Mutational analysis of a minibinder against a bacterial 4a-hydroxytetrahydrobiopterin dehydratase

The target is a bacterial 4a-hydroxytetrahydrobiopterin dehydratase, or possibly one domain of it, and the binder is a helical protein of 94 residues.

Target sequence: MKDEKWIERKYMFSDYLKGVEFVSEAAKLSEDHNHHPFILIQYKAVIITLSSWNAKGLTKLDFDLAKQFDELFLLNEKAIIRK

Starting binder sequence: SNADIERARELIGEISAVLAKVSREGRLSDGDKKEILALFEQLFKLAGINLKAGVIAIESQMAKVKSPDDVPDFRESMESKMEVVLEYVIERNN

This is the structural model for those sequences.
């Protein structure tokens, strides 16, 4: 059940390719931690679900990785085409 | 103002100077990449942003620069990221 054993993050992007780029970056973070979320690309939304299957629920790694995905999102979404 | 905010603004000025050079030259040299990354790493530390996440975000944009035509978008991306990081530094020191 996601609400008790999962972290779910929904990230909304201004365009589809920014979401795809975010997924590539998120994958690199996941590989660095050897901890791989479920990732769904739904057009301009990216939905990431974190859980530790071998543990009985969420771990510190799940929360740390979620925080890093949030930081990555904010760095990417502030890229605005101007002038 | 807080010393961390002042240092962040100094680092942003240094990154902006390298970006201006990159724009004039129309290329992003290996030396430019190293300098920009080193400065951003200091900025991420002040902001409390995870270093690996920050470096990945910068390197992903650097990888897109294949010709002079890519430089304007690259510069805008770096400037946007500096704005985000400065906001983190300000929030952390309030």
């Amino acid at each position: 059940m996601k609400d008790e054993k999962w972290i779910e993050r929904k990230y909304m992007f201004s365009d589809y390719l920014k979401g795809v780029e975010f997924v590539s970056e998120a994958a690199k973070l996941s590989e660095d931690h050897n901890h791989h979320p479920f990732i769904l690309i739904q057009y301009k939304a990216v939905i990431i679900t974190l859980s530790s299957w071998n543990a009985k629920g969420l771990t510190k790694l799940d929360f740390d990785l979620a925080k890093q995905f949030d930081e990555l999102f904010l760095l990417n979404e502030k890229a605005i085409i101007r002038k | 103002s807080n010393a961390d905010i002042e240092r962040a603004r100094e680092l942003i000025g240094e990154i902006s100077a390298v970006l201006a050079k990159v724009s004039r030259e129309g290329r992003l040299s290996d030396g430019d990449k190293k300098e920009i990354l080193a400065l951003f790493e200091q900025l991420f530390k002040l902001a409390g942003i995870n270093l690996k996440a920050g470096v990945i975000a910068i390197e992903s944009q650097m990888a897109k620069v294949k010709s002079p035509d890519d430089v304007p978008d690259f510069r805008e991306s770096m400037e946007s990221k500096m704005e985000v990081v400065l906001e983190y530094v300000i929030e952390r020191n309030n």

The site is mostly helical. One stretch of the target presents E21, E25, K28, L29, D32 and H33, and another presents Q68, E71, L72, L74 and L75, so leucines lie among polar, largely acidic side chains. The binder meets them mainly with helices 3 and 4 and the loop preceding helix 3. All structures and outcomes are computed, and none is measured experimentally. Each variant is compared with the parent sequence, the best design up to that point.

For the K52T variant, we expect binding on par with that of the parent sequence, which is retained. K52, in binder helix 3, rests against target L29 and D32 and forms a salt bridge with D32. Threonine keeps the packing without the charge pair, while binder S80 loses contact with target K78. The salt bridge therefore appears dispensable.

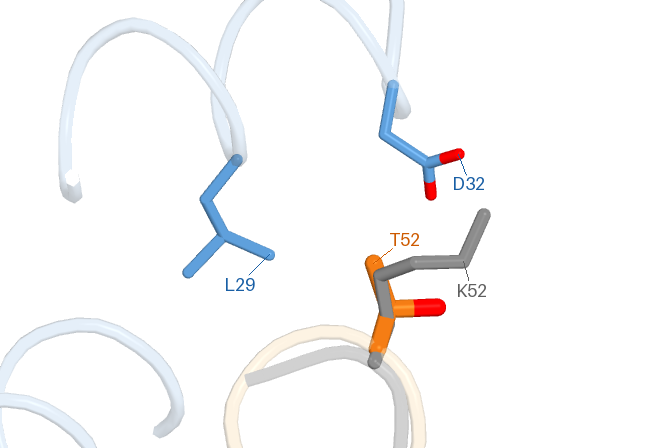
K52T beside target L29 and D32, with the old side chain in gray, the new one in orange and target residues in blue. Only one of the repeated predictions is pictured each time, with dashes for its possible hydrogen bonds; a bond that most other predictions lack is treated as absent in the text.

With D73E/E87Q, the binder is predicted to hold the target as before, and neither mutation is kept. Both positions lie in binder helix 4 and make no lasting target contact in either form, which probably explains why a longer acid and a neutral amide matter so little. Binder S80 again separates from target K78.

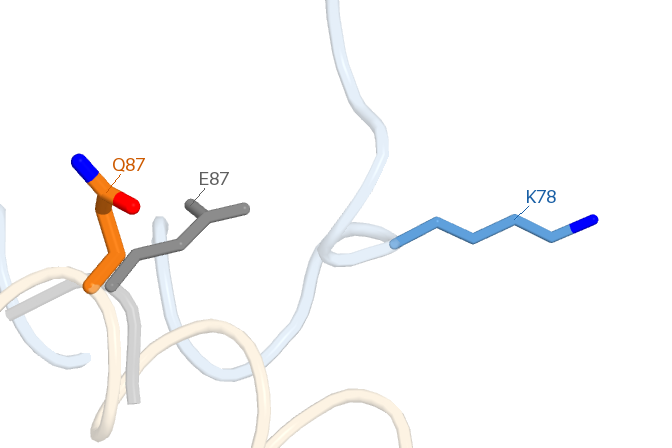
E87Q shown with target K78.

If the binder acquires D73M/S80F, the modelled complex is about as stable as before, so the parent sequence stands. In helix 4, M73 remains away from the target. S80 lies against target K78 and A79, whereas the larger phenylalanine spreads over target L75, N76, E77 and K78. Much of that surface is polar and may offer an aromatic ring little reward.

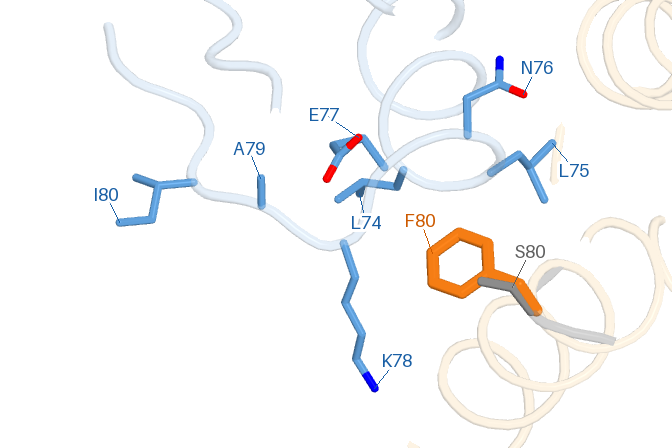
S80F with target residues L74 through I80.

The predicted consequence of A57E is greatly weakened binding, and the mutation is discarded. A57, in binder helix 3, sits against target L75. The variant has no reliable docked arrangement, so its contacts cannot be described. Plausibly, glutamate crowds a space suited to a methyl group and brings negative charge near target E25.

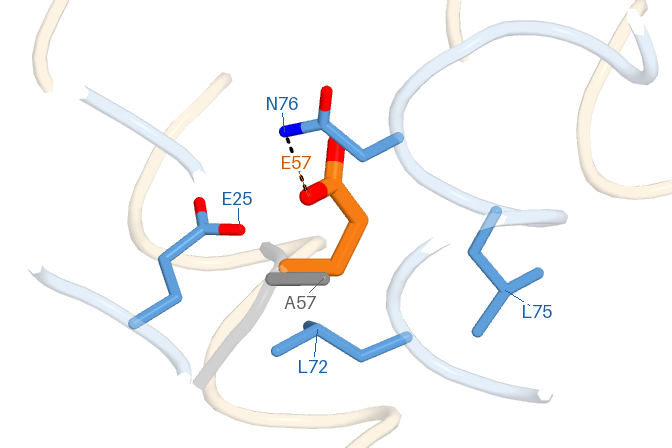
A57E with target E25, L72, L75 and N76.

For S60Y/S80L, we expect weaker binding than for the parent sequence. S60, in binder helix 3, hydrogen bonds to target E25. Tyrosine lies across target E21, S24 and E25 but forms no such bond. In helix 4, L80 only grazes target K78, giving up the closer fit of serine. Either loss could be responsible, and the pair is not kept.

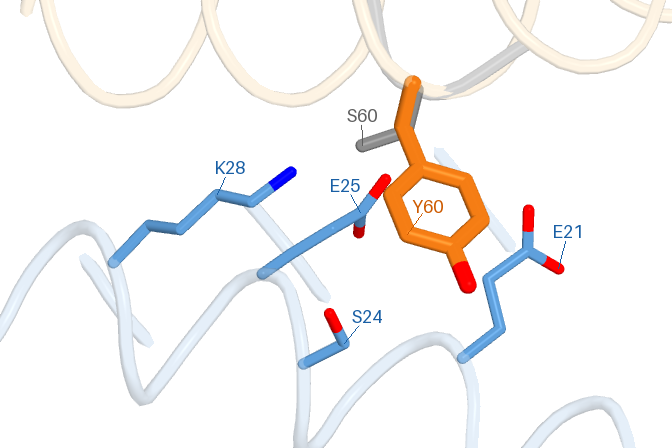
S60Y with target E21, S24, E25 and K28.

Once G48R/I49V is introduced, the binder is predicted to grip the target more loosely, and the parent sequence remains. Both positions are in the loop before helix 3. Valine rests on target E71 as isoleucine does, while arginine merely brushes target K67 and E71, adding little to the marginal contact of glycine. The contacts do not explain the decline, although the loop may depend on the backbone freedom of glycine.

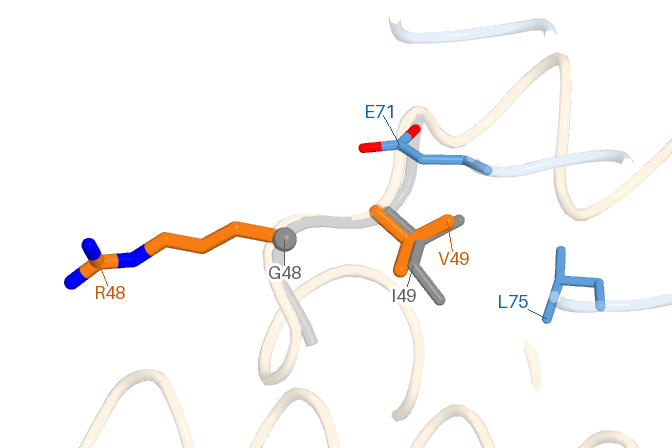
G48R and I49V with target E71 and L75.

If the binder takes on E76Q/K81S, the complex is expected to be far less stable, and both helix 4 mutations are dropped. Binder E76 only skims target R82 and K83, but binder K81 lies against target L75 and hydrogen bonds to its backbone. No dependable binding mode emerges for the variant. Serine is probably too short to replace lysine, though the effect of E76Q cannot be separated.

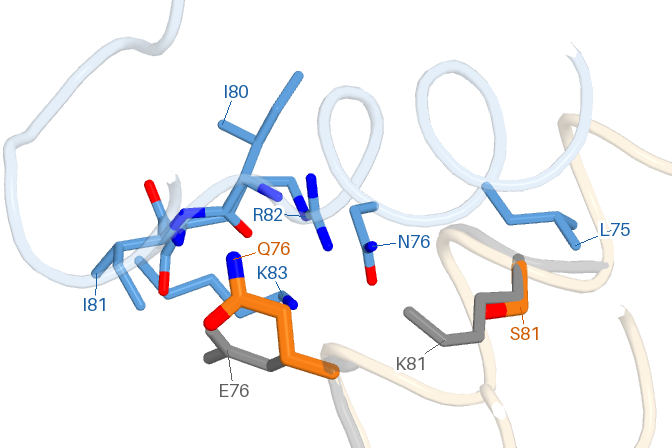
E76Q and K81S laid onto the pose of the parent sequence, with target L75, N76 and I80 through K83.

K81R has the predicted effect of weakening binding and is not retained. Arginine preserves the charge but hydrogen bonds to target N76, abandoning both the side chain and the backbone of target L75. Binder S80 also leaves target K78. This suggests that the particular fit of lysine matters, and that positive charge alone is insufficient.

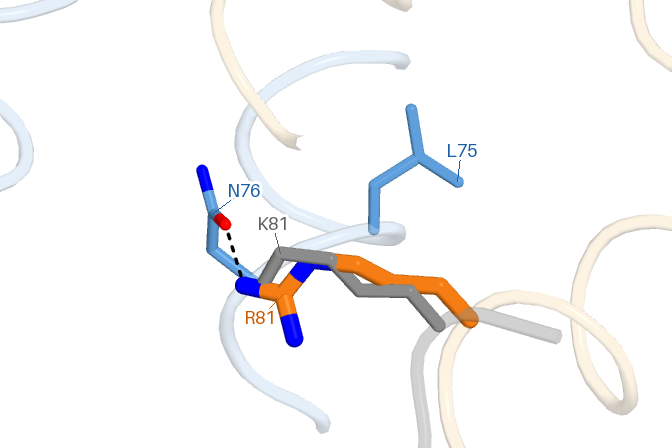
K81R with target L75 and N76.

For I56V/Q61M, we expect binding far below that of the parent sequence, which is kept. In binder helix 3, I56 spans target E25, K28 and L29, and Q61 hydrogen bonds to target E21. The shorter valine no longer reaches L29, methionine finds no stable partner, and binder Y88 loses target L74. Nonpolar and polar interactions disappear together, so the cost cannot be assigned to one mutation.

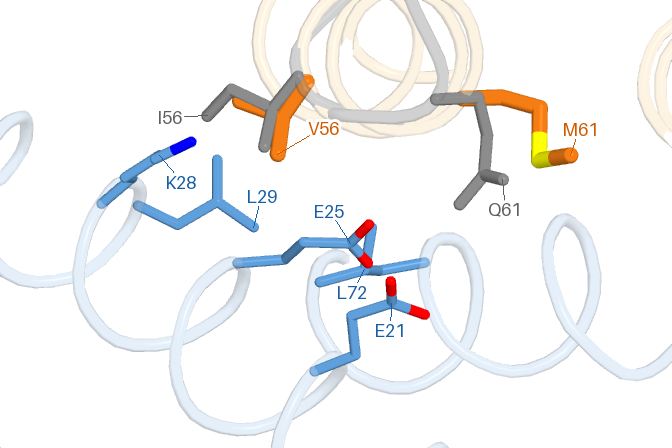
I56V and Q61M with target E21, E25, K28, L29 and L72.

With A57R in place, the binder is predicted to associate more loosely, and alanine stays. Arginine goes well beyond the contact of alanine with target L75. It forms salt bridges with target E21 and E25, lies against E25, L72, L75 and N76, and hydrogen bonds to the L75 backbone. Binder E87 also pairs with target R82, while binder V84 loses target L75. These gains do not account for the outcome. As with glutamate, a long charged side chain may be costly to accommodate here.

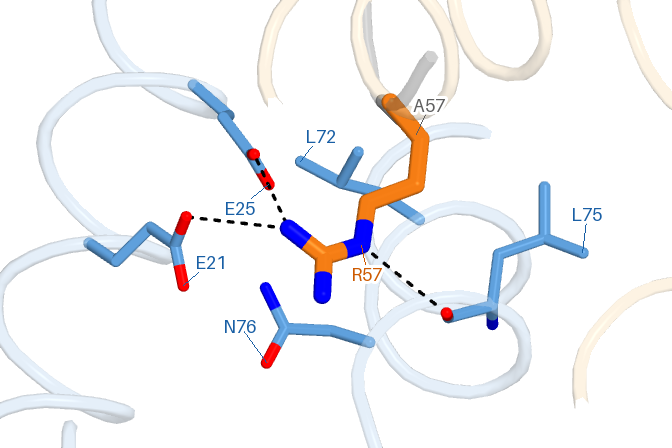
A57R with target E21, E25, L72, L75 and N76.

If the binder acquires S60T/V85L, the modelled complex is more stable, and this variant becomes the parent sequence. Threonine preserves the hydrogen bond to target E25 and extends the packing to target E21. In helix 4, leucine settles against target L75, which V85 scarcely reaches. Binder S80 and V84 lose contact with target K78 and L75, respectively. Both mutations add a little nonpolar bulk, and either or both may supply the gain.

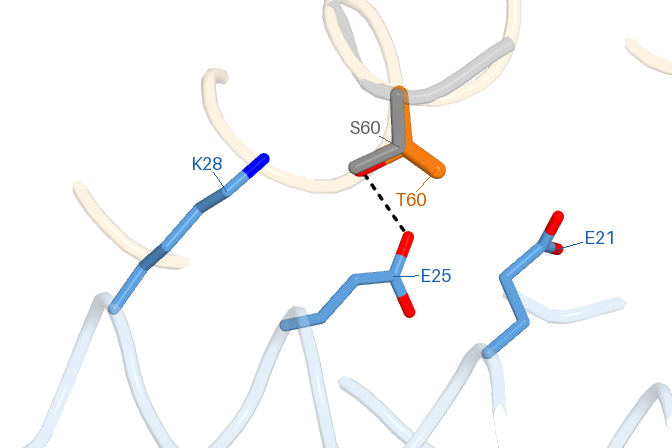
S60T with target E21, E25 and K28.

The predicted consequence of I49V/Y88L is strengthened binding, and both mutations are carried forward. V49 maintains the loop contact with target E71. In helix 4, leucine gives up the contact of Y88 with target L74, and F44 in binder helix 2 no longer meets target L75. The contacts offer no explanation for the improvement. The tolerance of valine here hints that G48R causes the earlier decline, though neither mutation is examined alone.

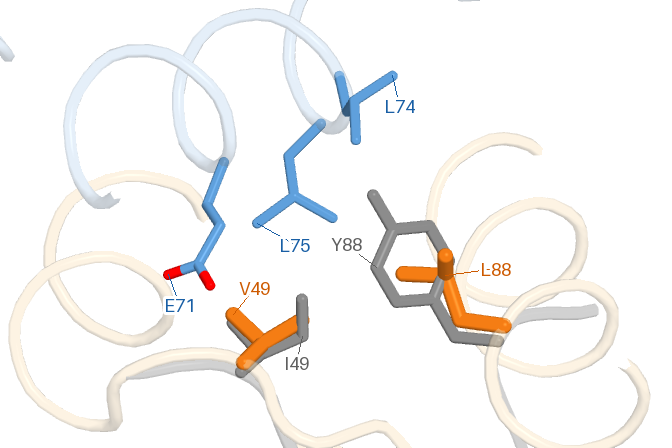
I49V and Y88L with target E71, L74 and L75.

For A53V, we expect binding comparable to that of the parent sequence, which is unchanged. A53, in binder helix 3, now lies against target L29 and L72, and valine additionally reaches target Q68 and E71. However, binder V49 loses target E71, and binder K81 no longer rests on target L75. The added bulk seems simply to redistribute the packing.

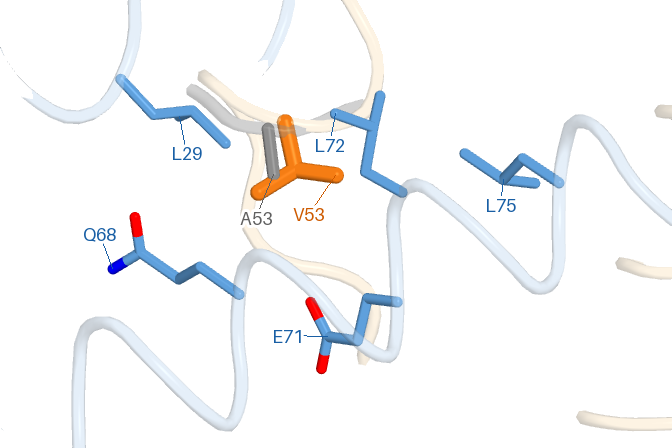
A53V with target L29, Q68, E71, L72 and L75.

Once K52R/Q61F is introduced, the binder is predicted to hold the target less tightly, and the pair is set aside. Arginine reproduces the contacts of lysine with target L29 and D32, including the salt bridge. Phenylalanine cannot donate the hydrogen bond that Q61 makes to target E21, and it only glances off target E21 and N76. Position 61 is thus the likelier cause, although it is not isolated.

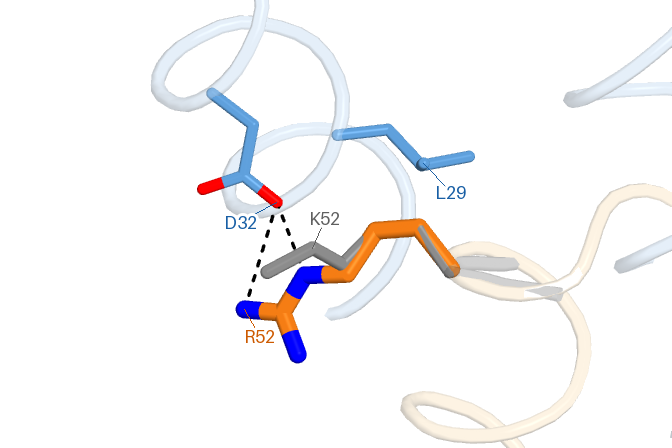
K52R with target L29 and D32.

If the binder takes on K52E, the complex is expected to be more stable, and the variant becomes the parent sequence. The charge reversal removes the salt bridge and leaves like charges close together at target D32. Yet glutamate stays against target L29, and it packs with and hydrogen bonds to target H33. Elsewhere, binder S77 gains a hydrogen bond and binder K81 a salt bridge, both to target E77. These interactions apparently outweigh the repulsion, in keeping with the dispensable salt bridge inferred from K52T.

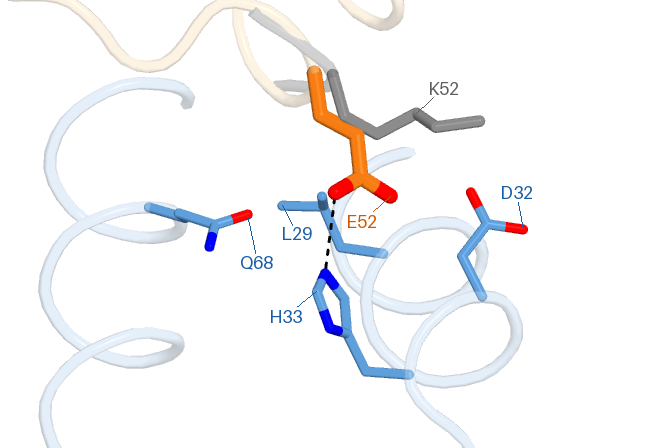
K52E with target L29, D32, H33 and Q68.

I56T has the predicted effect of sharply weakening binding and is discarded. The smaller, polar threonine keeps target E25 but loses K28 and L29. Binder A53, S77 and K81 also lose interactions with target L72, E77 and L75, respectively, and a new hydrogen bond from K81 to target N76 evidently does not compensate. Together with I56V/Q61M, this suggests that position 56 needs enough nonpolar length to reach target L29.

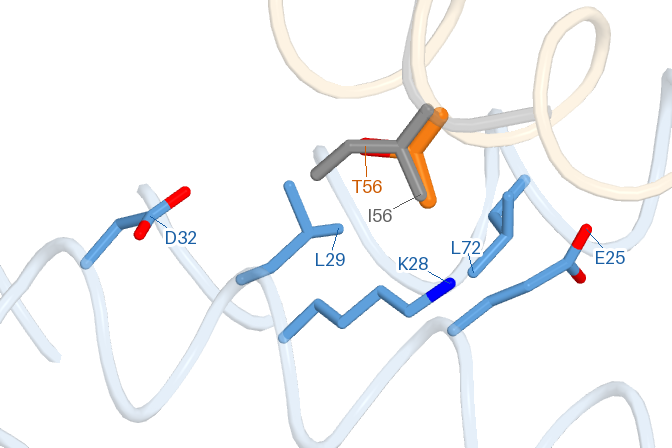
I56T with target E25, K28, L29, D32 and L72.

For G54V, we expect much weaker binding than for the parent sequence, so glycine is retained. G54, in binder helix 3, is only marginally in contact with target L75. Valine presses against that leucine and binder V84 gains target K78, but binder K81 loses its packing on target L75 and binder S77 its hydrogen bond to target E77. The branched side chain may occupy room that the two proteins need for a close approach.

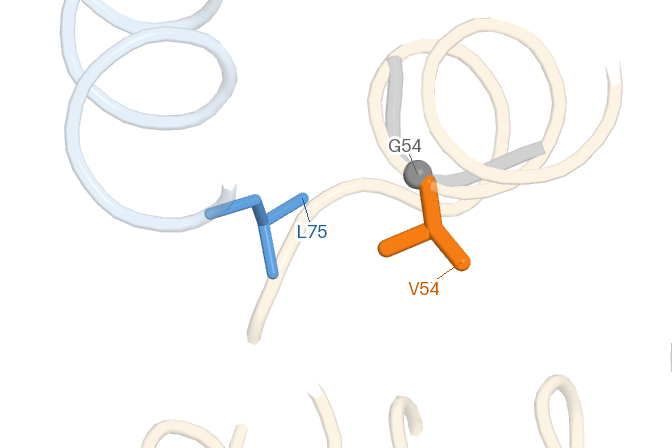
G54V with target L75.

With T60I/L85W, the binder is predicted to bind far more loosely, and neither mutation is kept. The variant yields no trustworthy complex from which to read contacts. Isoleucine lacks the hydroxyl with which T60 bonds to target E25, and tryptophan may be too large for the place L85 occupies against target L75. Either change could be disruptive.

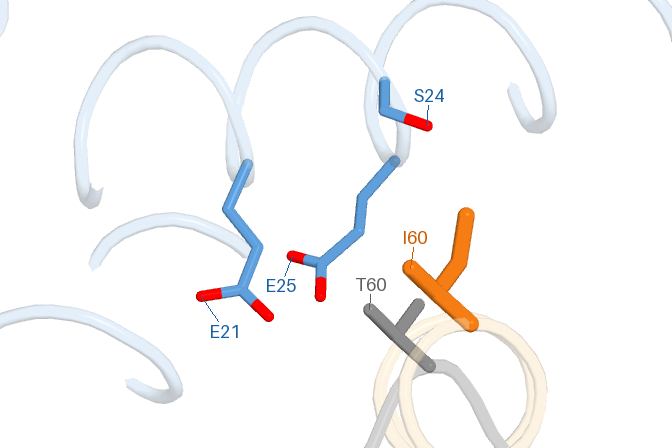
T60I with target E21, S24 and E25.

If the binder acquires A57P, the modelled complex is much less stable, and the parent sequence stands. Proline keeps target L75 and adds L72, while binder L88 gains target L74. However, binder E52 shifts its packing from target H33 to D32, and binder A53 loses target L72. Proline lacks a backbone amide hydrogen and probably distorts helix 3. With the glutamate and arginine variants, this points to a need for a small residue that also supports the helix.

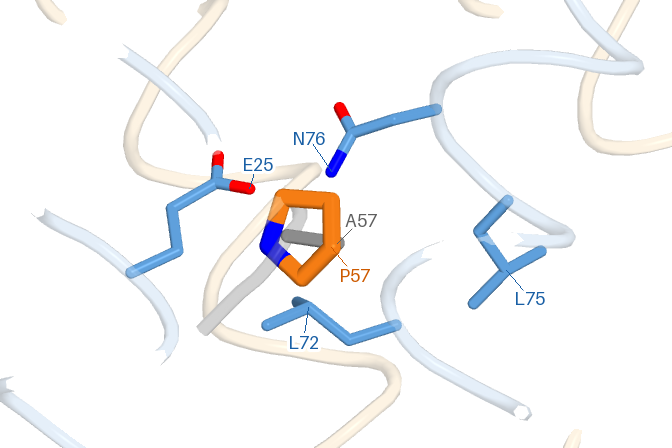
A57P with target E25, L72, L75 and N76.

The best design overall carries I49V/K52E/S60T/V85L/Y88L. It has a confidently modelled interface and is predicted to bind far better than the starting design.

Final binder sequence: SNADIERARELIGEISAVLAKVSREGRLSDGDKKEILALFEQLFKLAGVNLEAGVIAIETQMAKVKSPDDVPDFRESMESKMEVLLELVIERNN

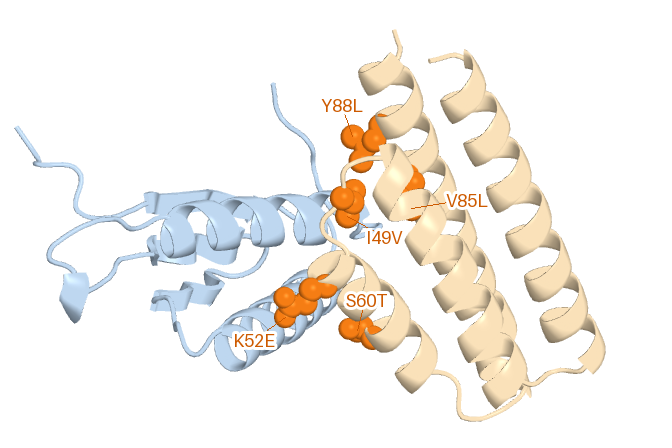
The final complex, with the target in pale blue, the binder in pale orange and side chains that differ from the start as orange spheres.

The predictions favor a binder that covers the target leucines with closely fitted side chains. I56 supplies the nonpolar reach to target L29, while A57, K81 and L85 gather around target L75. Positions 54 and 57 do best as glycine and alanine, and position 53 accepts alanine or valine. Among the polar interactions, the models favor lysine at 81 for the target L75 backbone and E77, and glutamate at 52 for target H33. Paired mutations suggest, less directly, a small hydroxyl side chain at 60 for target E25 and a hydrogen bond donor at 61 for target E21. Binder N50 and K64 also engage target E71 and E21, respectively, but remain untested.

The predictions argue against shortening I56 or making it polar, adding bulk at 54, placing a long charged residue or proline at 57, and replacing K81, even with arginine. Positions 73 and 87 appear to matter little. Additional contacts are not in themselves an advantage on this target, and the models favor modest changes that preserve the fit around its L29 and L75.